# Side-chain preferences of a nanobody modelled against BegalDRAFT_0095

The target was BegalDRAFT_0095, a UPF0235 protein from Gammaproteobacteria.

Target sequence: MTFYRWDGADLILSVHVQPRASQTNIVGVHQDRLKIRTTATPVDGQANAELIKLLAKTFGVAKSHITLLQGDTSREKRFKIQSPRQLPPFIEKNE

Starting nanobody: QVQLVESGGGLVQAGDSLRLACAASGITISLAGMGWFRQAPGKEREYIARINWNGRKTYYADSVKGRYTISRDNAKNTAYLQMNSLKPEDTANYYCAAAKYTNPGDSESAYDYWGQGTQVTVSS

The site comprised a strand, I26 to V29, together with F3 and the loop from Q86 to E92. All structures and binding outcomes described here were computed, and none was measured. Residues were numbered sequentially along each chain, without an antibody scheme. Every substitution was in the nanobody, and each mutant was made from, and compared with, the best design up to that point, termed the working design.

## The CDRs and the proline-containing loop

L31Y+N103D was predicted to impair binding. It enlarged a CDR1 side chain and put a negative charge in CDR3. Neither this mutant nor the starting nanobody could be placed reliably on the target, so contacts offered no explanation.

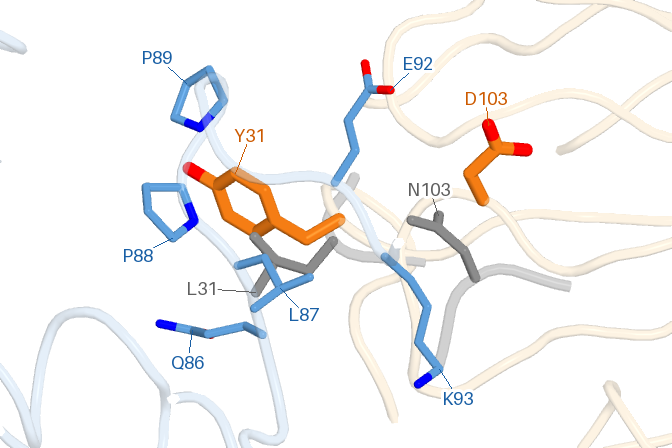
L31Y+N103D near target Q86 to P89, E92 and K93, with the old binder overlaid on the new pose, old side chains gray, new ones orange and target residues blue. Dashes in these pictures mark polar contacts in a single prediction; the text follows the consensus of the predictions, so the two can differ.

Y59W+T102I was predicted to improve binding and became the working design. A defined binding mode emerged, with I102 in CDR3 grazing target Q86 to P89 and W59 in CDR2 making no consistent contact. Replacing threonine with a nonpolar residue may have suited this largely hydrophobic stretch, although neither substitution was tested alone.

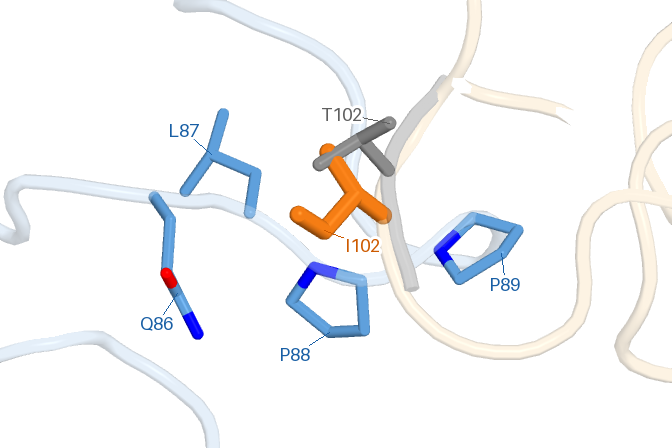
T102I beside target Q86, L87, P88 and P89.

W53Y left predicted binding essentially unchanged and was not retained. In CDR2, tryptophan had covered target F3, V29, P89 and F90, whereas the smaller tyrosine kept only F90. Binder L31 gained contact with target V27, which may have compensated.

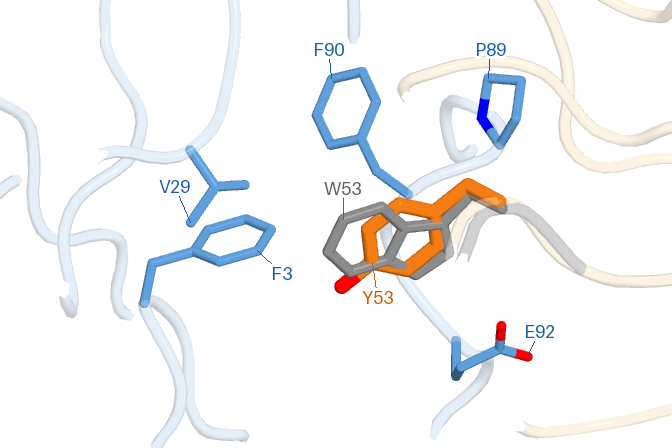
W53Y with target F3, V29, P89, F90 and E92.

A32M+I102Y was predicted to impair binding severely. A32 in CDR1 had lightly touched target P89, and I102 had skirted the same loop. With both enlarged, the binding mode became uncertain, perhaps because of crowding at either position.

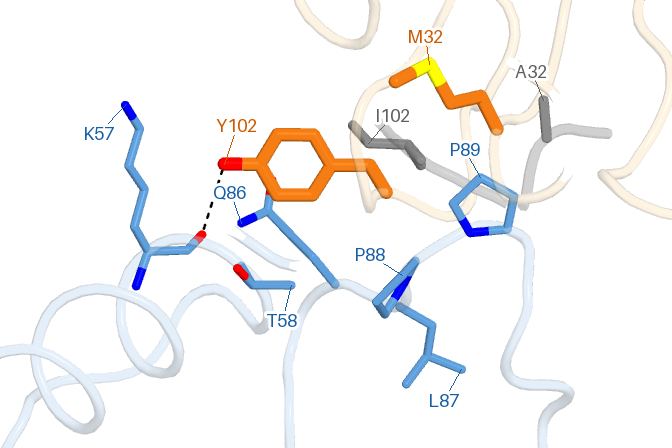
A32M+I102Y with target K57, T58 and Q86 to P89.

## The surface around target F90

For L31Q+N52L, the model predicted greatly impaired binding. L31 had rested against target G28 and F90, while N52 in CDR2 had hydrogen-bonded to target E92. The mutant, which had no dependable placement, made a hydrophobic contact residue polar and removed a hydrogen-bond donor. Either change could have been costly.

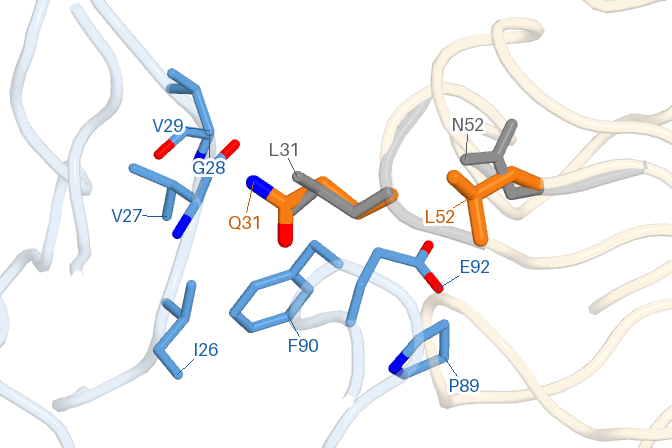
L31Q+N52L overlaid on the earlier design's pose, with target I26 to V29, P89, F90 and E92.

W53R+Y101F was also predicted to impair binding sharply, and its orientation was unresolved. Y101 in CDR3 had only brushed target L87 to P89, and lost just a hydroxyl group. Putting charged arginine into the hydrophobic patch around target F90 seemed the likelier cause, but this was not isolated.

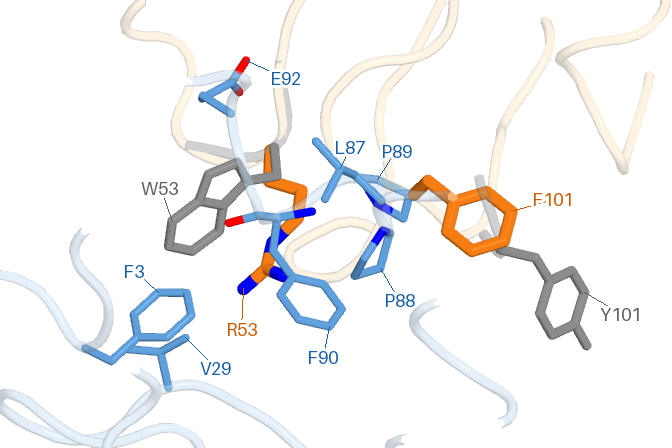
W53R+Y101F overlaid on the earlier design's pose, with target F3, V29, L87 to F90 and E92.

## Residues facing target P89

Binding was predicted to improve with K100V+Y101K, and this CDR3 pair was carried forward. Before and after, position 100 made glancing contact with target P89, and position 101 with L87 to P89. The contacts therefore did not explain the gain, which could not be assigned to either substitution.

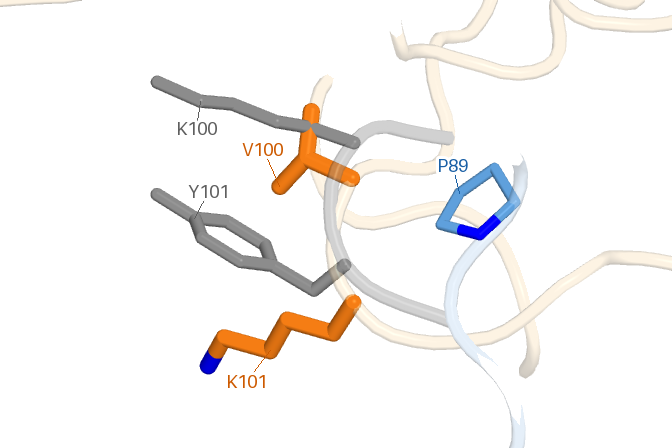
K100V+Y101K beside target P89.

G33D was predicted to impair binding greatly. In CDR1, glycine had scarcely reached target P89, whereas aspartate pressed against it. Binder K57 gained a salt bridge to target E92, but hydrogen bonds were lost from binder N52 to E92 and from binder N103 to the backbone of target I91. A charged side chain beside the proline ring probably disturbed the fit of the loop.

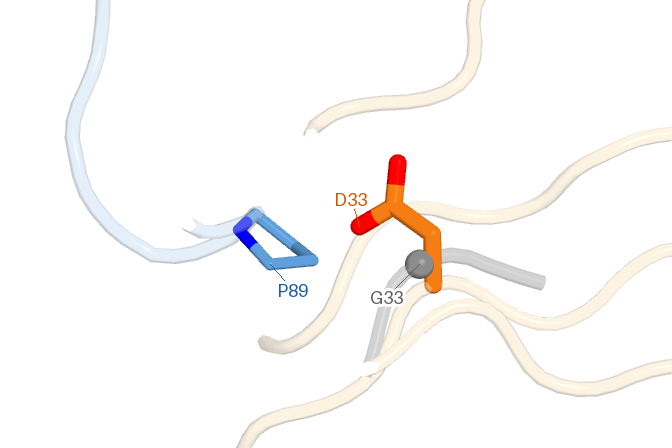
G33D beside target P89.

A large impairment was likewise predicted for L31N+N103G, whose position on the target was uncertain. N103 had lain against target P89 and hydrogen-bonded to the backbones of L87, through its main chain, and I91. Glycine removed that side chain, while asparagine at 31 offered target G28 and F90 a polar partner. The two effects could not be separated.

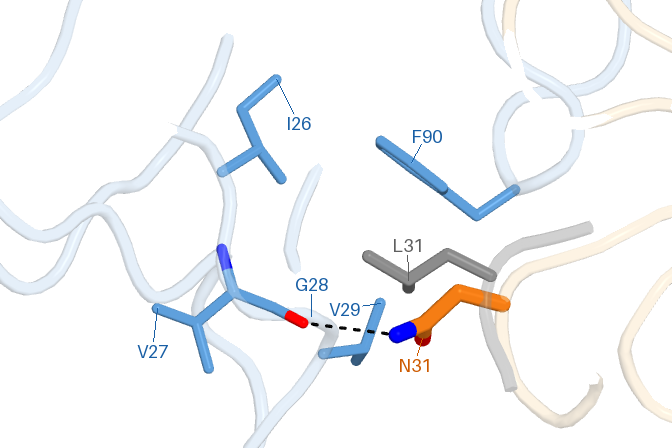
L31N with target I26 to V29 and F90.

N103L alone was predicted to impair binding. Leucine preserved the main-chain bond to target L87 and made contact with L87, P89 and K93, but the bond to I91 disappeared. At target E92, a salt bridge from binder K57 again replaced the hydrogen bond from N52. Extra packing apparently did not make up for the loss of the asparagine amide.

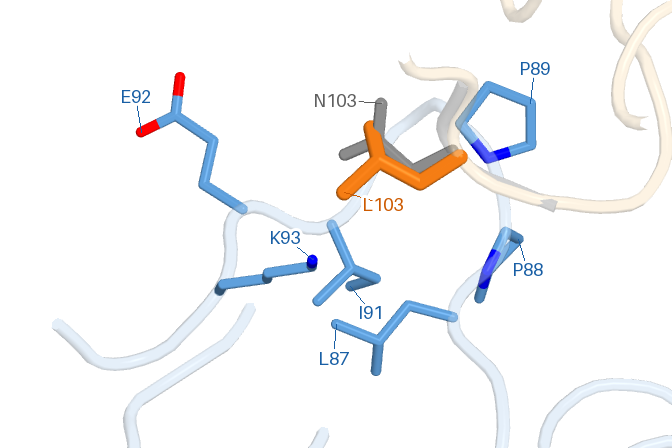
N103L with target L87 to P89 and I91 to K93.

## The two ends of the target loop, E92 and Q86

K57L, in CDR2, was predicted to improve binding and entered the working design. Lysine had made only marginal contact with target E92, whereas leucine settled against it, and binder N103 gained a hydrogen bond to the same glutamate. Glutamate has a nonpolar stem as well as a charged tip, so leucine may have supported the stem while the asparagines engaged the tip.

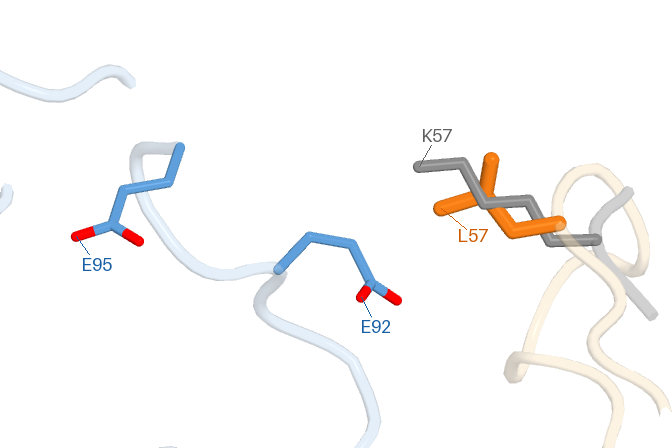
K57L with target E92 and E95.

On its own, I102Y was predicted to impair binding. I102 by now rested on target Q86, and tyrosine kept that contact while adding a hydrogen bond to it. The contacts did not account for the loss, which showed that an added hydrogen bond need not make a better design.

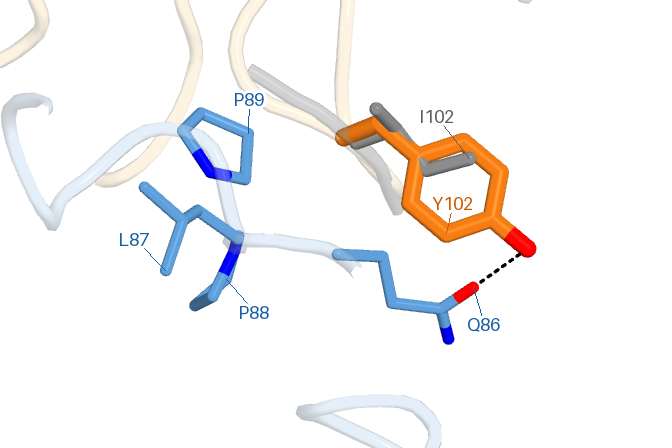
I102Y beside target Q86 to P89.

The prediction for N52G was impaired binding. Glycine had no lasting contact with the target, and E92 lost its hydrogen bonds from both N52 and N103. This suggested that N52 helped to hold the glutamate where N103 could also reach it.

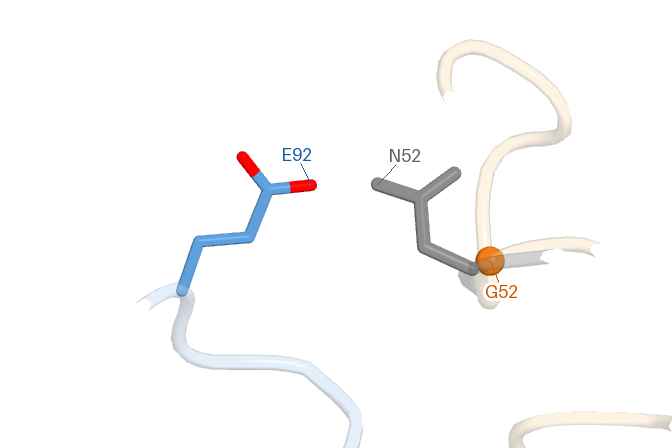
N52G beside target E92.

## CDR1 and CDR2 between the strand and the loop

L31I+V100A was predicted to impair binding heavily, and no reliable complex emerged. L31 had bridged target G28 and F90, while V100 had just reached P89. Isoleucine branches closer to the backbone than leucine, and alanine is smaller than valine, so either could have altered the fit despite remaining nonpolar.

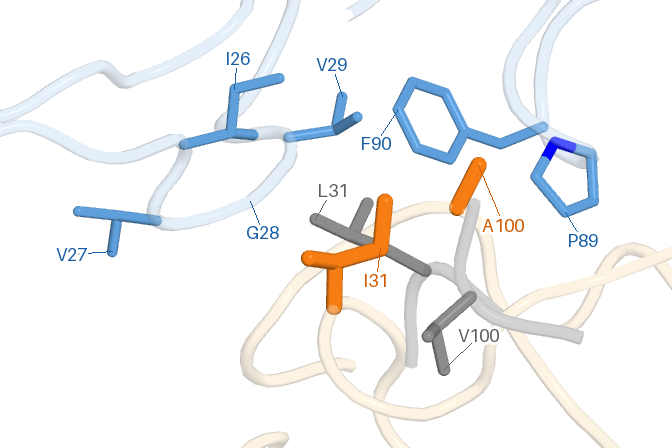
L31I+V100A with target I26 to V29, P89 and F90.

With I29F+W53Y, predicted binding hardly moved, and the working design was kept. Binder position 29, in CDR1, made no persistent target contact with either side chain. W53 had lain against target F3, V29 and F90 and hydrogen-bonded to the F90 backbone; tyrosine kept only the packing with F90. The bond from binder N52 to target E92 also vanished. As with W53Y alone, an aromatic ring against F90 appeared sufficient.

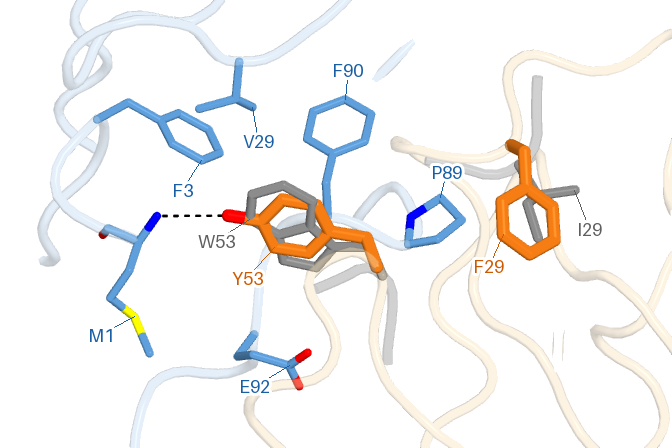
I29F+W53Y with target M1, F3, V29, P89, F90 and E92.

N52E was predicted to impair binding drastically, leaving the nanobody without a well-defined position. It replaced a hydrogen-bond donor to target E92 with a longer, negatively charged side chain. Repulsion between the carboxylates would explain why this was more damaging than removing the side chain in N52G.

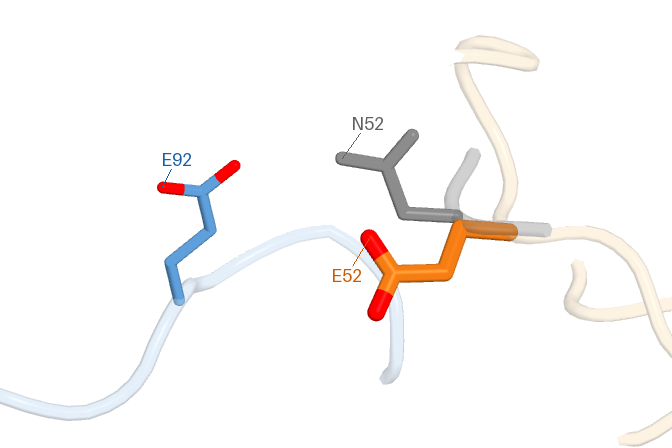
N52E beside target E92.

For I29F+G33M, binding was predicted to be impaired. F29 again had no stable target contact. Where glycine had grazed target P89, methionine grazed both P89 and E92, and binder N52 lost its bond to E92. Together with G33D, this suggested little room at position 33, although methionine was not tested alone.

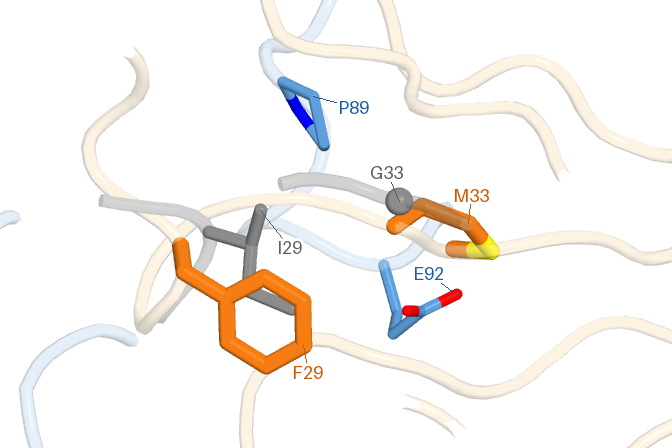
I29F+G33M with target P89 and E92.

L31I+L57A was predicted to impair binding markedly, and the mutant could not be positioned with confidence. It reshaped the side chain lying on target G28 and F90 and shortened the one lying on E92. Both mutants containing L31I fared poorly, but each carried another substitution that could have been responsible.

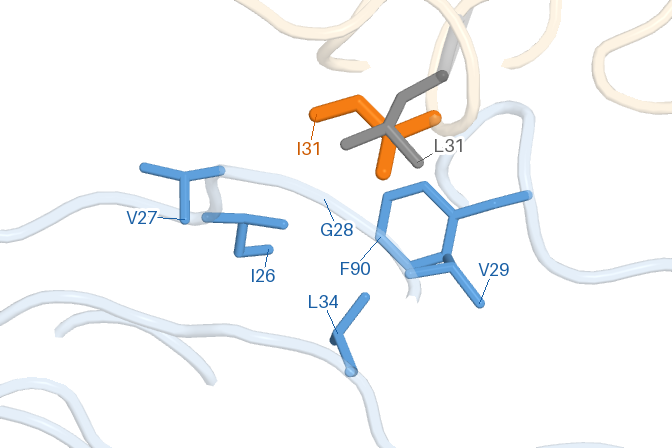
L31I with target I26 to V29, L34 and F90.

L31F alone was predicted to impair binding severely. Phenylalanine retained leucine's contacts with target G28 and F90 and added V29, so lost contacts were not the explanation. The rigid ring may have fitted poorly between strand and loop, consistent with a preference for leucine's particular shape.

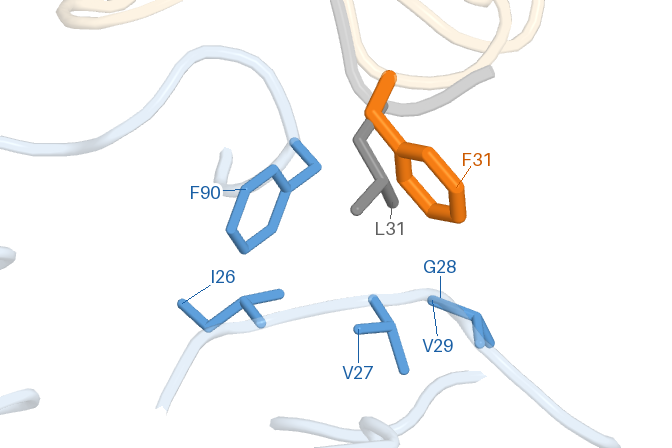
L31F with target I26 to V29 and F90.

## The resulting interface

The best design overall carried K57L+Y59W+K100V+Y101K+T102I. It was predicted to bind far better than the starting nanobody, although its modelled interface was only moderately certain.

Final sequence: QVQLVESGGGLVQAGDSLRLACAASGITISLAGMGWFRQAPGKEREYIARINWNGRLTWYADSVKGRYTISRDNAKNTAYLQMNSLKPEDTANYYCAAAVKINPGDSESAYDYWGQGTQVTVSS

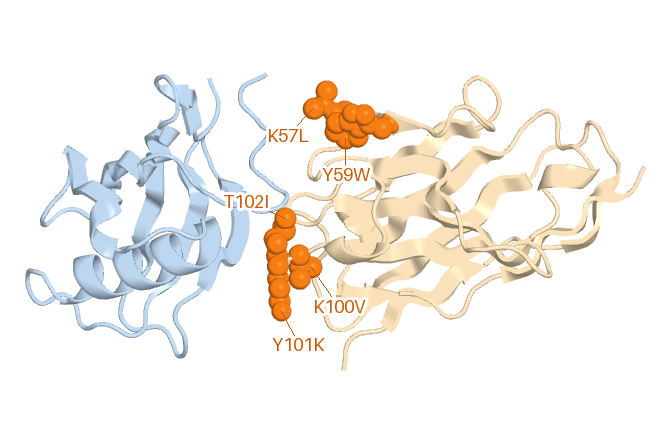
The whole final complex, with the target pale blue, the binder pale orange and side chains differing from the start as orange spheres.

## What the target favored

The predictions favored hydrophobic residues around target F90: leucine at binder position 31, spanning G28 and F90, and an aromatic ring at 53, where tryptophan and tyrosine performed similarly. Along the target loop, they favored isoleucine over tyrosine at 102, against Q86, and asparagine at 103, which lay on P89 and hydrogen-bonded to E92 and the L87 and I91 backbones. Target E92 was best served by a neutral donor at binder position 52 and leucine at 57. W59, V100 and K101 arrived in favorable pairs, but their individual roles remained unresolved.

The predictions argued against replacing binder L31, even with another hydrophobic residue, against adding bulk or charge at 33, against an acid at 52, and against giving up the amide at 103. Extra packing or a salt bridge to target E92 did not rescue mutants that disturbed the hydrogen bonds along the loop.